The target is succinate dehydrogenase assembly factor 2 from Roseobacteraceae.

Target sequence: MTNVSDNEARLKRARMRSMRRGIKEMDLILVAYCEARLTTMDPATLTQYESLLNENDQDLYQWVSGQAEAPETLQTMVADIRSVALLATGGVGLRG

Starting minibinder sequence: SSPPKLSEEKKEELKKLRKQLATAPYDEQDEIFDEIEELLSDYTENEEVKEILREIKKFREGGKSLFPLHIAITELLNQ

Structure prediction before any mutation:
């Protein structure tokens, strides 16, 4: 079990990894996702997010846009990332 | 009063055009956009079709990313 200070370190690392991607669109999308979800993730969800952050940026781009199917273990999270990205693009940001 | 949905045949054609667009050289993109617009020309009352057409227009006018267009196509395909 992680203690509170370990969890805060995990959240900080996850946030940093989200904003430092190799594709600009993935930076913007994952930052938006962190703002919407990160601090409310339960431990299992955070572990899954950390697994997603290990994936290749080109693969993430393809999955989030719907151009390719994500691995089964990530499909729910990728769909959630897409839904948050749609809300963000409904304002300014990615479309702009 | 519901707008018509794309047939599965038209959805498959749209998927093919999106694949072509993802790998197309810059000078071939306009032709693929034209094909997408032609494919969707009978469905302009569909809100997701309107969004796709809007995103194509934005990209032609100096947009920097096809990502919003890809998302809009996915939303139509999921209908």
């Amino acid at each position: 079990m992680t203690n509170v200070s370990d969890n805060e370190a995990r959240l900080k690392r996850a946030r940093m990894r989200s904003m430092r991607r190799g594709i600009k669109e993935m930076d913007l999308i994952l930052v938006a996702y962190c703002e919407a979800r990160l601090t409310t993730m339960d431990p299992a969800t955070l572990t899954q997010y950390e697994s997603l952050l290990n994936e290749n940026d080109q693969d993430l781009y393809q999955w989030v846009s719907g151009q390719a199917e994500a691995p089964e273990t990530l499909q729910t999270m990728v769909a959630d990332i897409r839904s948050v990205a749609l809300l963000a693009t409904g304002g300014v940001g990615l479309r702009g | 009063s519901s707008p018509p949905k794309l047939s599965e045949e038209k959805k498959e054609e749209l998927k093919k055009l999106r694949k072509q667009l993802a790998t197309a050289p810059y000078d071939e993109q306009d032709e693929i956009f034209d094909e997408i617009e032609e494919l969707l020309s009978d469905y302009t009352e569909n809100e997701e079709v309107k969004e796709i057409l809007r995103e194509i227009k934005k990209f032609r006018e100096g947009g920097k990313s096809l990502f919003p267009l890809h998302i809009a196509i996915t939303e139509l395909l999921n209908q």

All structures and binding changes described here are computational predictions rather than experimental observations.

## Candidate 1

The starting design, the initial baseline, receives A22P+E45K+I52V+H70M. Binder Ala22 (helix 1) grazes target Gln67, and binder His70 (helix 4) packs against it. The other two positions make no stable contact. The combination is predicted to boost binding and becomes the baseline.

The pose shifts, and Pro22 and Met70 both pack against target Tyr61, whose ring plausibly suits nonpolar neighbours. The backbone of binder Leu66 gains a hydrogen bond to target Glu25, and binder Ser65 reaches target Thr89. Binder Phe67 trades target Glu25 and Tyr61 for Arg82, while binder Arg18 loses its bond to the target's Gly66 backbone. No single mutation can be credited.

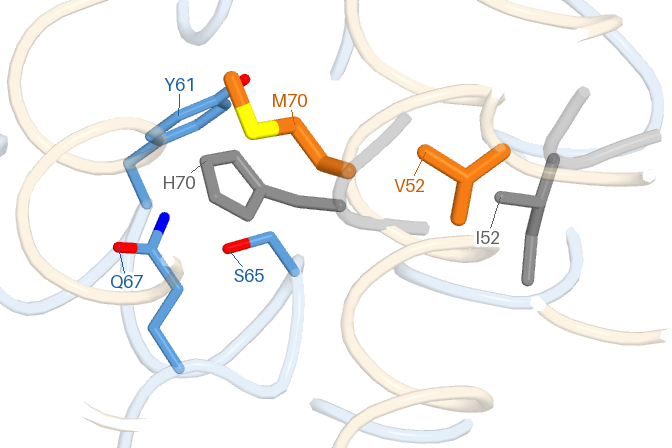
H70M and I52V with target Tyr61, Ser65 and Gln67, showing old side chains in gray, new ones in orange and target residues in blue. Only one of the repeated predictions is pictured each time, with dashes for its possible hydrogen bonds; the text goes by what most predictions agree on, which may be fewer bonds.

## Candidate 2

P22F+K64E+S65D+F67R alters the Pro22 contact with target Tyr61, the loop residue Lys64, which brushes target Glu25 and Leu94, and the loop residue Ser65, which hydrogen-bonds to that glutamate. Phe67, in helix 4, lies against target Ile29, Val64, Ser65, Arg82, Ala85 and Leu86. The set is predicted to diminish binding sharply, and no reliable pose emerges. Two new acids near target Glu25 and a positive charge in a largely hydrophobic patch are plausible causes.

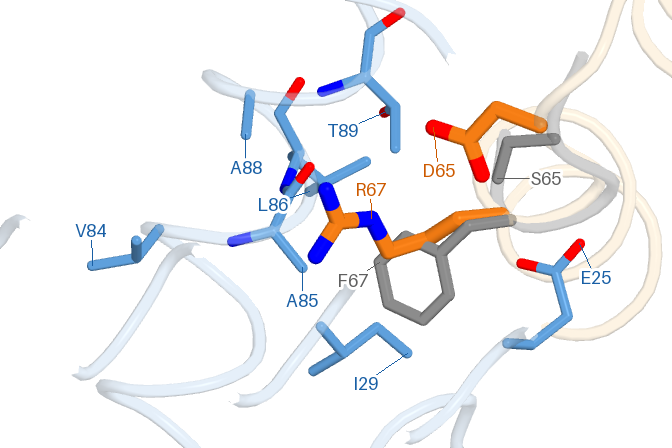
F67R and S65D, overlaid on the earlier pose, with target Glu25, Ile29, Ala85, Leu86 and Thr89.

## Candidate 3

G63A+M70E changes a loop glycine with no stable target contact and the methionine resting on target Tyr61. The pair is predicted to boost binding and is carried forward.

Glu70 keeps the packing and adds a hydrogen bond to the tyrosine, while the backbone of binder Phe67 gains one to target Glu25. Glutamate probably fits because its methylenes can lie against the ring while its carboxylate accepts a bond from the hydroxyl. Ala63 makes no contact, but could help by stiffening the loop.

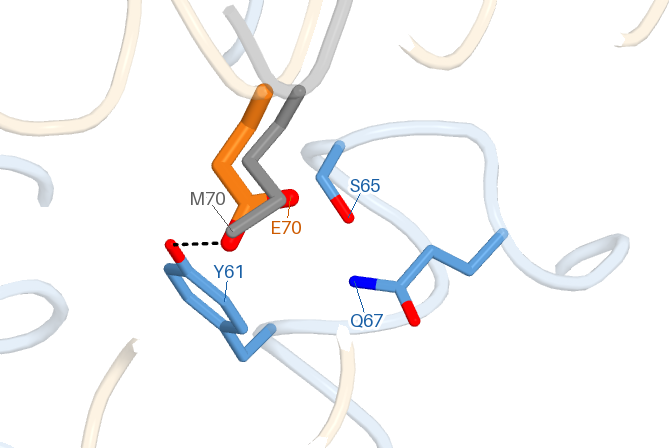
M70E with target Tyr61, Ser65 and Gln67.

## Candidate 4

In R18N+E61K, the helix 1 arginine packs against target Gln67, while binder Glu61 (helix 3) has no lasting contact. A large drop in binding is predicted, and the baseline stands.

Asn18 only grazes the glutamine. New contacts from binder Thr23 to target Ile23 and from binder Glu70 to target Gln67 do not compensate. Asparagine may be too short, although the charge reversal at position 61 could also contribute.

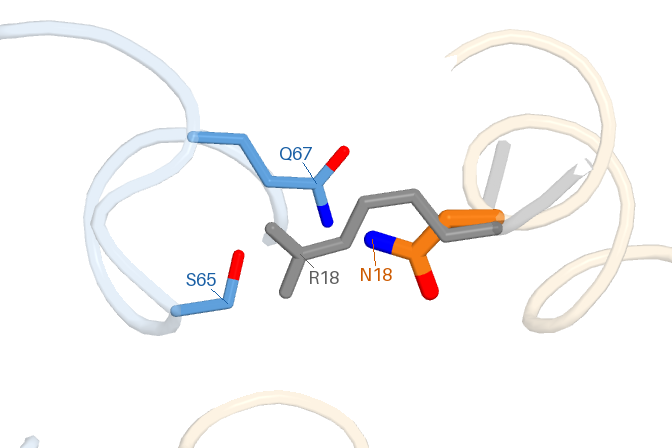
R18N with target Ser65 and Gln67.

## Candidate 5

S65A+E70M replaces two hydrogen-bonding side chains: binder Ser65 bonds to target Glu25, and binder Glu70 to target Tyr61. This candidate is predicted to diminish binding greatly and is dropped.

Ala65 still packs against target Thr89 and Met70 against target Tyr61, but both bonds are gone. Since the packing survives, the polar interactions are the likely loss, though their separate shares are unknown.

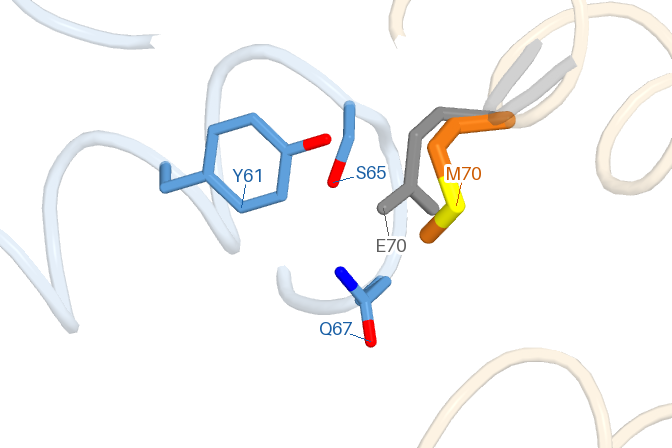
E70M with target Tyr61, Ser65 and Gln67.

## Candidate 6

F67Y+E70D modifies the ring in the target's Val64 and Leu86 patch and the acid bonded to target Tyr61. Predicted binding diminishes steeply, with no dependable placement of the binder. Even these conservative changes could be costly: tyrosine brings a hydroxyl into mostly nonpolar surroundings, and aspartate reaches one methylene less far than glutamate.

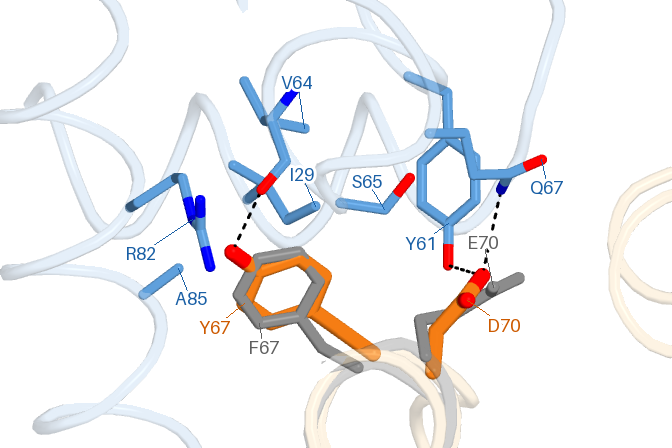
F67Y and E70D with target Ile29, Tyr61, Val64, Ser65 and Arg82.

## Candidate 7

The mutations are S65Y+F67Y+P68T+T74Y. Binder Ser65 bonds to target Glu25, Phe67 occupies the hydrophobic patch, and Pro68 touches target Thr89. Further along helix 4, Thr74 bonds to the target's Ser65 backbone and packs against its Gly66. Together the changes are predicted to diminish binding, so the baseline is kept.

The binder shifts. Tyr65 meets target Lys24, Glu25 and Leu28; Tyr67 moves to target Glu25, Leu28, Ile29 and Tyr61; Tyr74 meets target Gly66 and Arg82; and Thr68 skims target Ala85 and Leu86. The hydrogen bonds from binder positions 65, 66, 67 and 74 vanish, as does the packing by Arg18 and Pro22. The added bulk apparently buys surface contact at the expense of polar pairing.

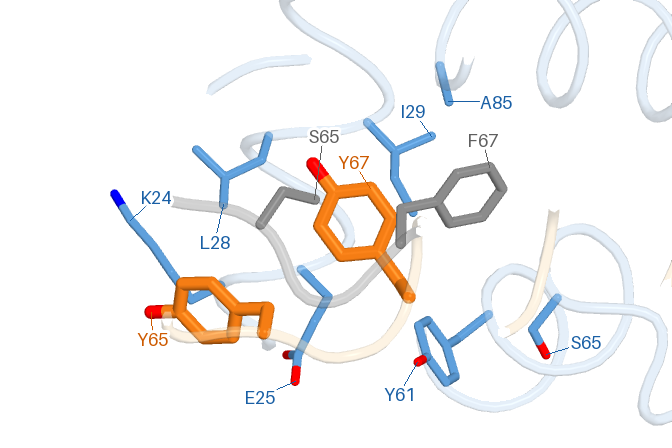
F67Y and S65Y with target Lys24, Glu25, Leu28, Ile29 and Tyr61.

## Candidate 8

R18K+S65E+L66R+F67Y changes the arginine on target Gln67 and three consecutive residues that bond to target Glu25, Ser65 by its side chain and Leu66 and Phe67 by their backbones. The set is predicted to diminish binding severely, leaving the pose unresolved. Glu65 replaces a hydrogen-bond donor with a charge that should repel the target glutamate, and Tyr67 may again suit the nonpolar patch poorly.

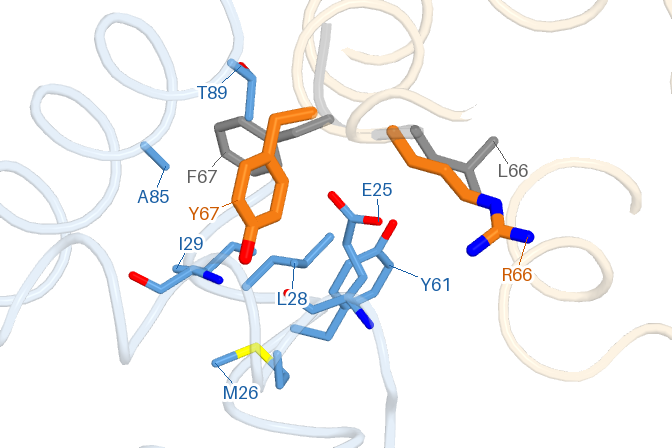
F67Y and L66R, overlaid on the earlier pose, with target Glu25, Met26, Leu28, Ile29 and Tyr61.

## Candidate 9

S65W+L66F+F67W+E70Y places large aromatics at the three positions bonded to target Glu25 and the one bonded to target Tyr61. The model finds no convincing complex and predicts much diminished binding. The rings may crowd the binder backbone away from the glutamate, and both the serine hydroxyl and the binder's carboxylate are lost.

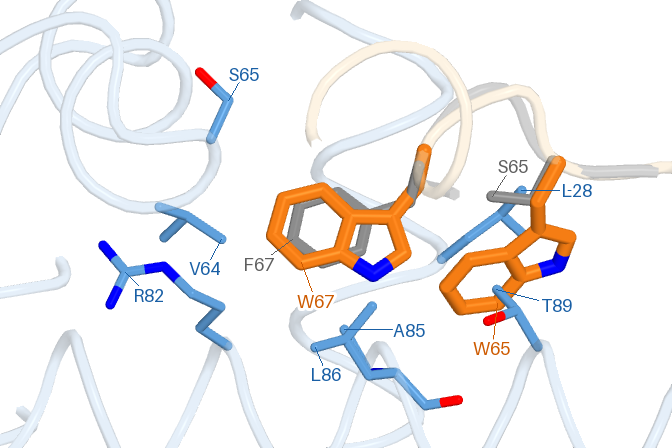
F67W and S65W with target Leu28, Val64, Arg82, Ala85 and Leu86.

## Candidate 10

R18F+K64M+F67L+E70Q replaces side chains that contact, respectively, target Gln67, Leu28 (lightly), the hydrophobic patch and Tyr61. Binding is predicted to diminish substantially, and the binder's position is uncertain. Phenylalanine may be a poor partner for the polar glutamine, and neutral Gln70 may bond more weakly to the tyrosine. With four simultaneous changes, none can be blamed individually.

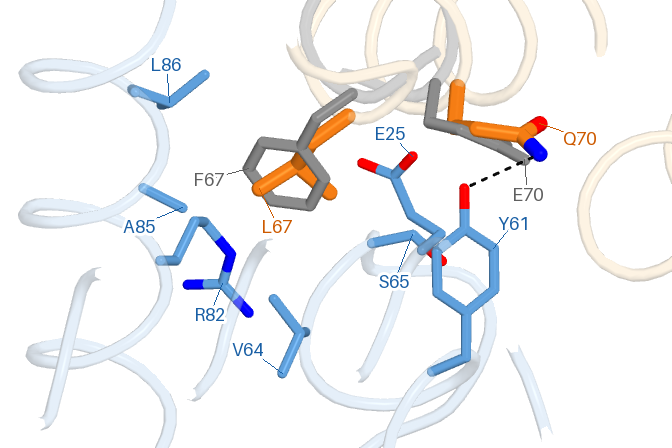
F67L and E70Q with target Glu25, Tyr61, Val64, Ser65 and Leu86.

## Candidate 11

R18W+L66S+P68V+E70L alters Arg18 on target Gln67, Leu66 with its backbone bond to target Glu25, Pro68 on target Thr89, and Glu70 on target Tyr61. The result is a large predicted loss of binding, without a trustworthy pose. Leucine cannot hydrogen-bond to the tyrosine, and removing the proline may loosen the start of helix 4.

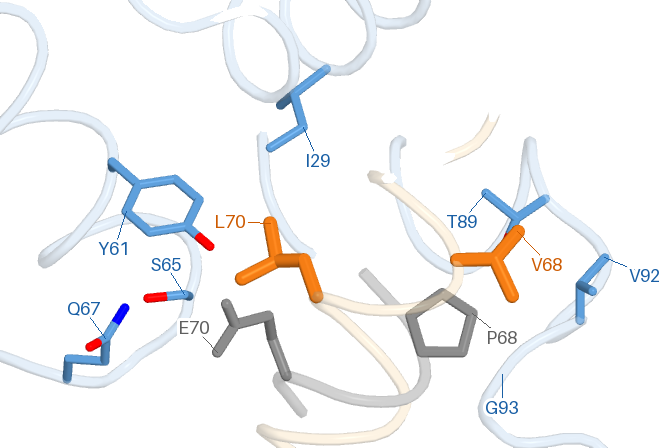
E70L and P68V with target Tyr61, Ser65, Gln67 and Thr89.

## Candidate 12

F59K+F67L replaces two phenylalanines. Phe59, in helix 3, has no stable target contact, whereas Phe67 spans the patch from target Ile29 to Leu86 and bonds to target Glu25 through its backbone. This pair is predicted to boost binding and becomes the baseline.

Leu67 retains the backbone bond and packs against target Val64, Ser65 and Leu86, giving up Ile29, Arg82 and Ala85. Binder Glu70 now also packs against target Ser65, while binder Pro68 leaves target Thr89. A smaller hydrophobe may let helix 4 seat better, though Lys59 could act indirectly. F67L was also part of candidate 10, which suggests that the accompanying mutations caused the loss there.

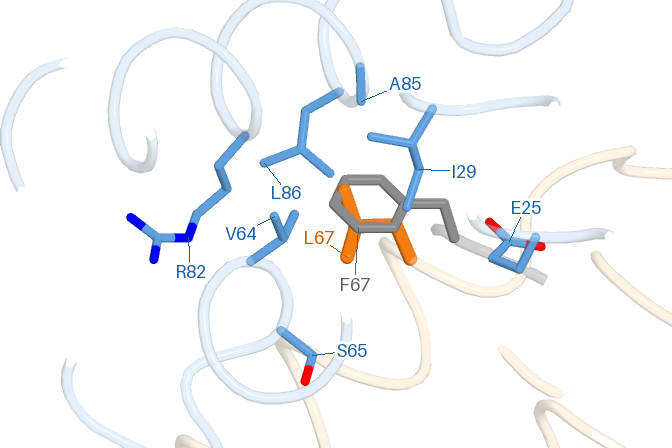
F67L with target Glu25, Ile29, Val64, Ser65, Arg82 and Leu86.

## Candidate 13

E9A+K50I changes residues in helices 1 and 3, neither in steady contact with the target. It is predicted to diminish binding strongly and is set aside.

The new side chains also make no contact, yet binder Glu70 loses its packing on target Ser65, and binder Thr74 loses both its hydrogen bond and its packing. The contacts do not explain how the effect reaches helix 4.

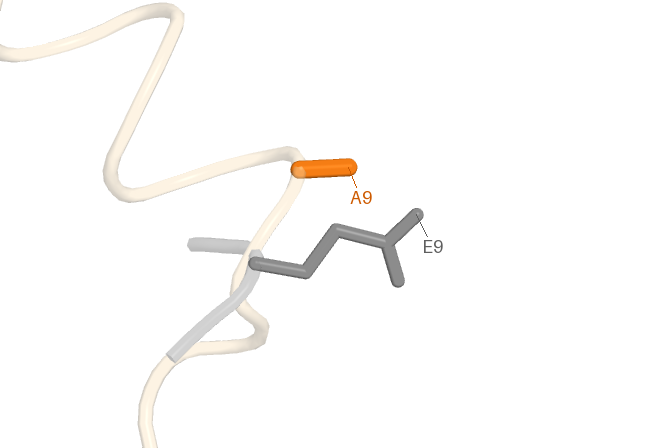
E9A, with no target residue close enough to be drawn.

## Candidate 14

E61L+P68L combines a change at a noncontacting helix 3 position with replacement of the proline, which now packs against target Leu86. The prediction is sharply diminished binding and no well-defined complex. Leucine is hydrophobic too, so its greater size or the loss of proline's backbone rigidity may be responsible.

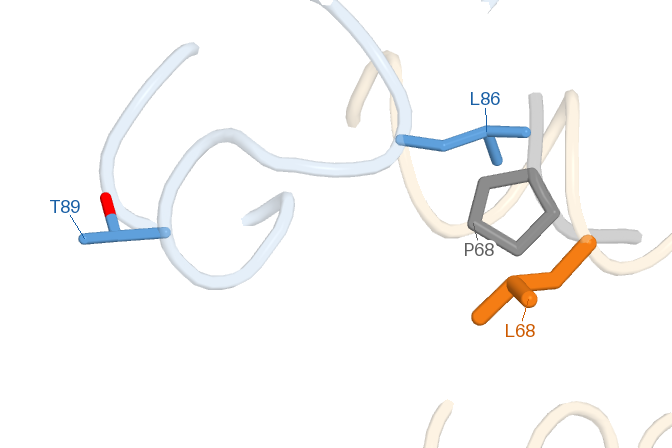
P68L with target Leu86 and Thr89.

## Candidate 15

K64L+P68L pairs the same proline substitution with a change at Lys64, which lightly touches target Glu25 and Leu28. Binding is again predicted to diminish greatly, with no credible pose. P68L is shared with candidate 14 and is therefore the main suspect, although it is not tested alone.

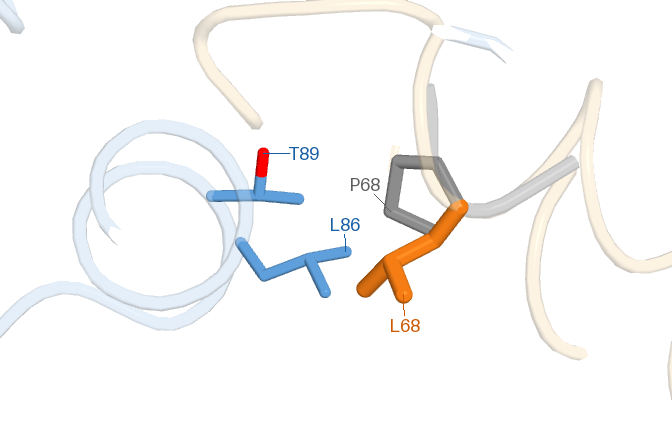
P68L with target Leu86 and Thr89.

## Candidate 16

S41A+K64L changes a noncontacting serine in helix 2 and the loop lysine beside target Glu25 and Leu28. The pair is predicted to diminish binding and is not adopted.

Leu64 touches the same residues just as lightly, but binder Leu67 loses its backbone bond to target Glu25. Lysine's charge may help position the loop near that acid. The milder decline than in candidate 15 supports a cost specific to P68L.

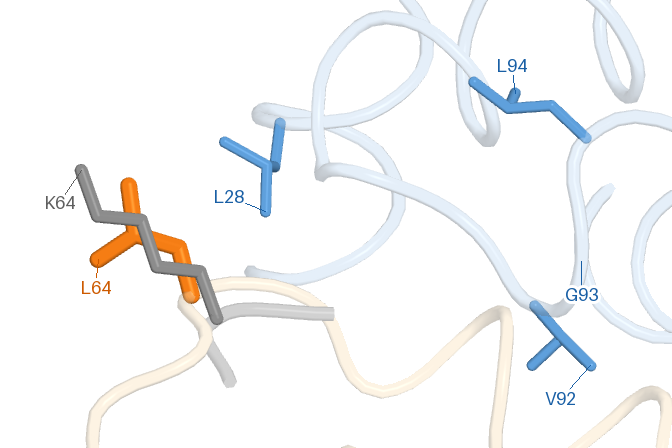
K64L with target Leu28, Val92, Gly93 and Leu94.

## Candidate 17

R18F+P22A replaces both helix 1 contacts, Arg18 on target Gln67 and Pro22 on target Tyr61. These mutations are predicted to diminish binding drastically, and the model cannot place the binder with confidence. Alanine made little contact here in the starting design, and phenylalanine lacks arginine's flexibility and polarity, so helix 1 may lose its hold.

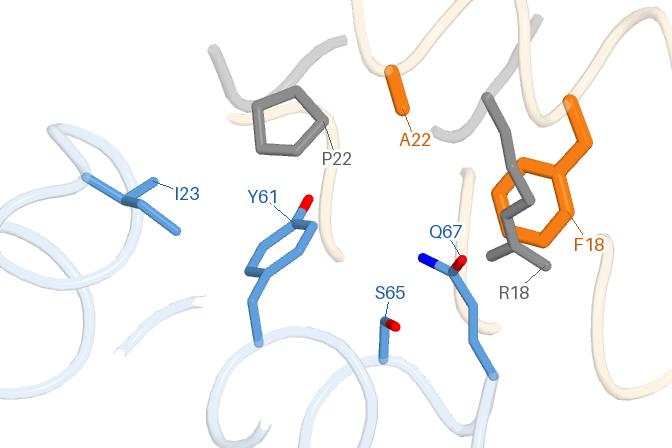
R18F and P22A with target Ile23, Tyr61, Ser65 and Gln67.

## Candidate 18

In K11E+R18Q+S41K+L69V, only Arg18 has a steady target contact, with Gln67; the others lie in helices 1, 2 and 4. A large decline in binding is predicted, and the baseline is unchanged.

Gln18 preserves the packing and binder Glu70 gains a hydrogen bond to target Gln67, but binder Leu67 loses its backbone bond to target Glu25. As in candidate 4, the new bond may reflect an unfavorable adjustment after arginine is removed, although the other mutations could be involved.

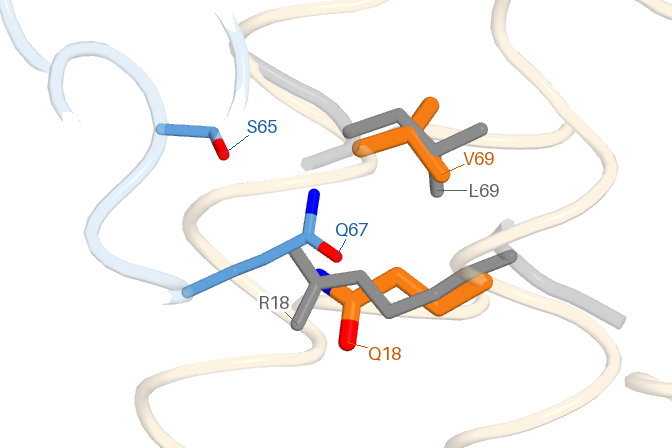
R18Q and L69V with target Ser65 and Gln67.

## Best design and target preferences

Candidate 12 is the best design, differing from the start by A22P+E45K+I52V+F59K+G63A+F67L+H70E. It has a confidently modelled interface and is predicted to bind far better than the starting design.

Final sequence: SSPPKLSEEKKEELKKLRKQLPTAPYDEQDEIFDEIEELLSDYTKNEEVKEVLREIKKKREGAKSLLPLEIAITELLNQ

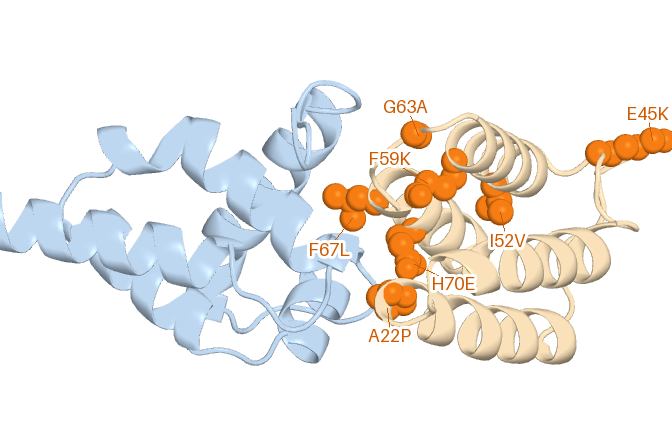
The final complex, with the target in pale blue, the binder in pale orange and side chains that differ from the start as orange spheres.

The predictions favor an interface carried by helix 4 and its preceding loop. Target Glu25 is best served by a small donor, serine, at binder position 65, together with the backbones of residues 66 and 67. The patch around target Val64 and Leu86 favors a nonpolar side chain at position 67, leucine in the best design, supported by Pro68 and Ile71. Target Tyr61 favors glutamate at position 70, which both packs and hydrogen-bonds, with Pro22 alongside. Binder Thr74 bonds to the target's Ser65 backbone, and Arg18 supplies a long polar side chain against target Gln67.

The predictions disfavor acids or bulky rings at position 65; arginine, tyrosine or tryptophan at 67; and replacement of Arg18, Pro68 or Glu70. These preferences are inferred from combined mutations. Changes away from the interface also call for caution, since they can disturb modelled contacts without touching the target.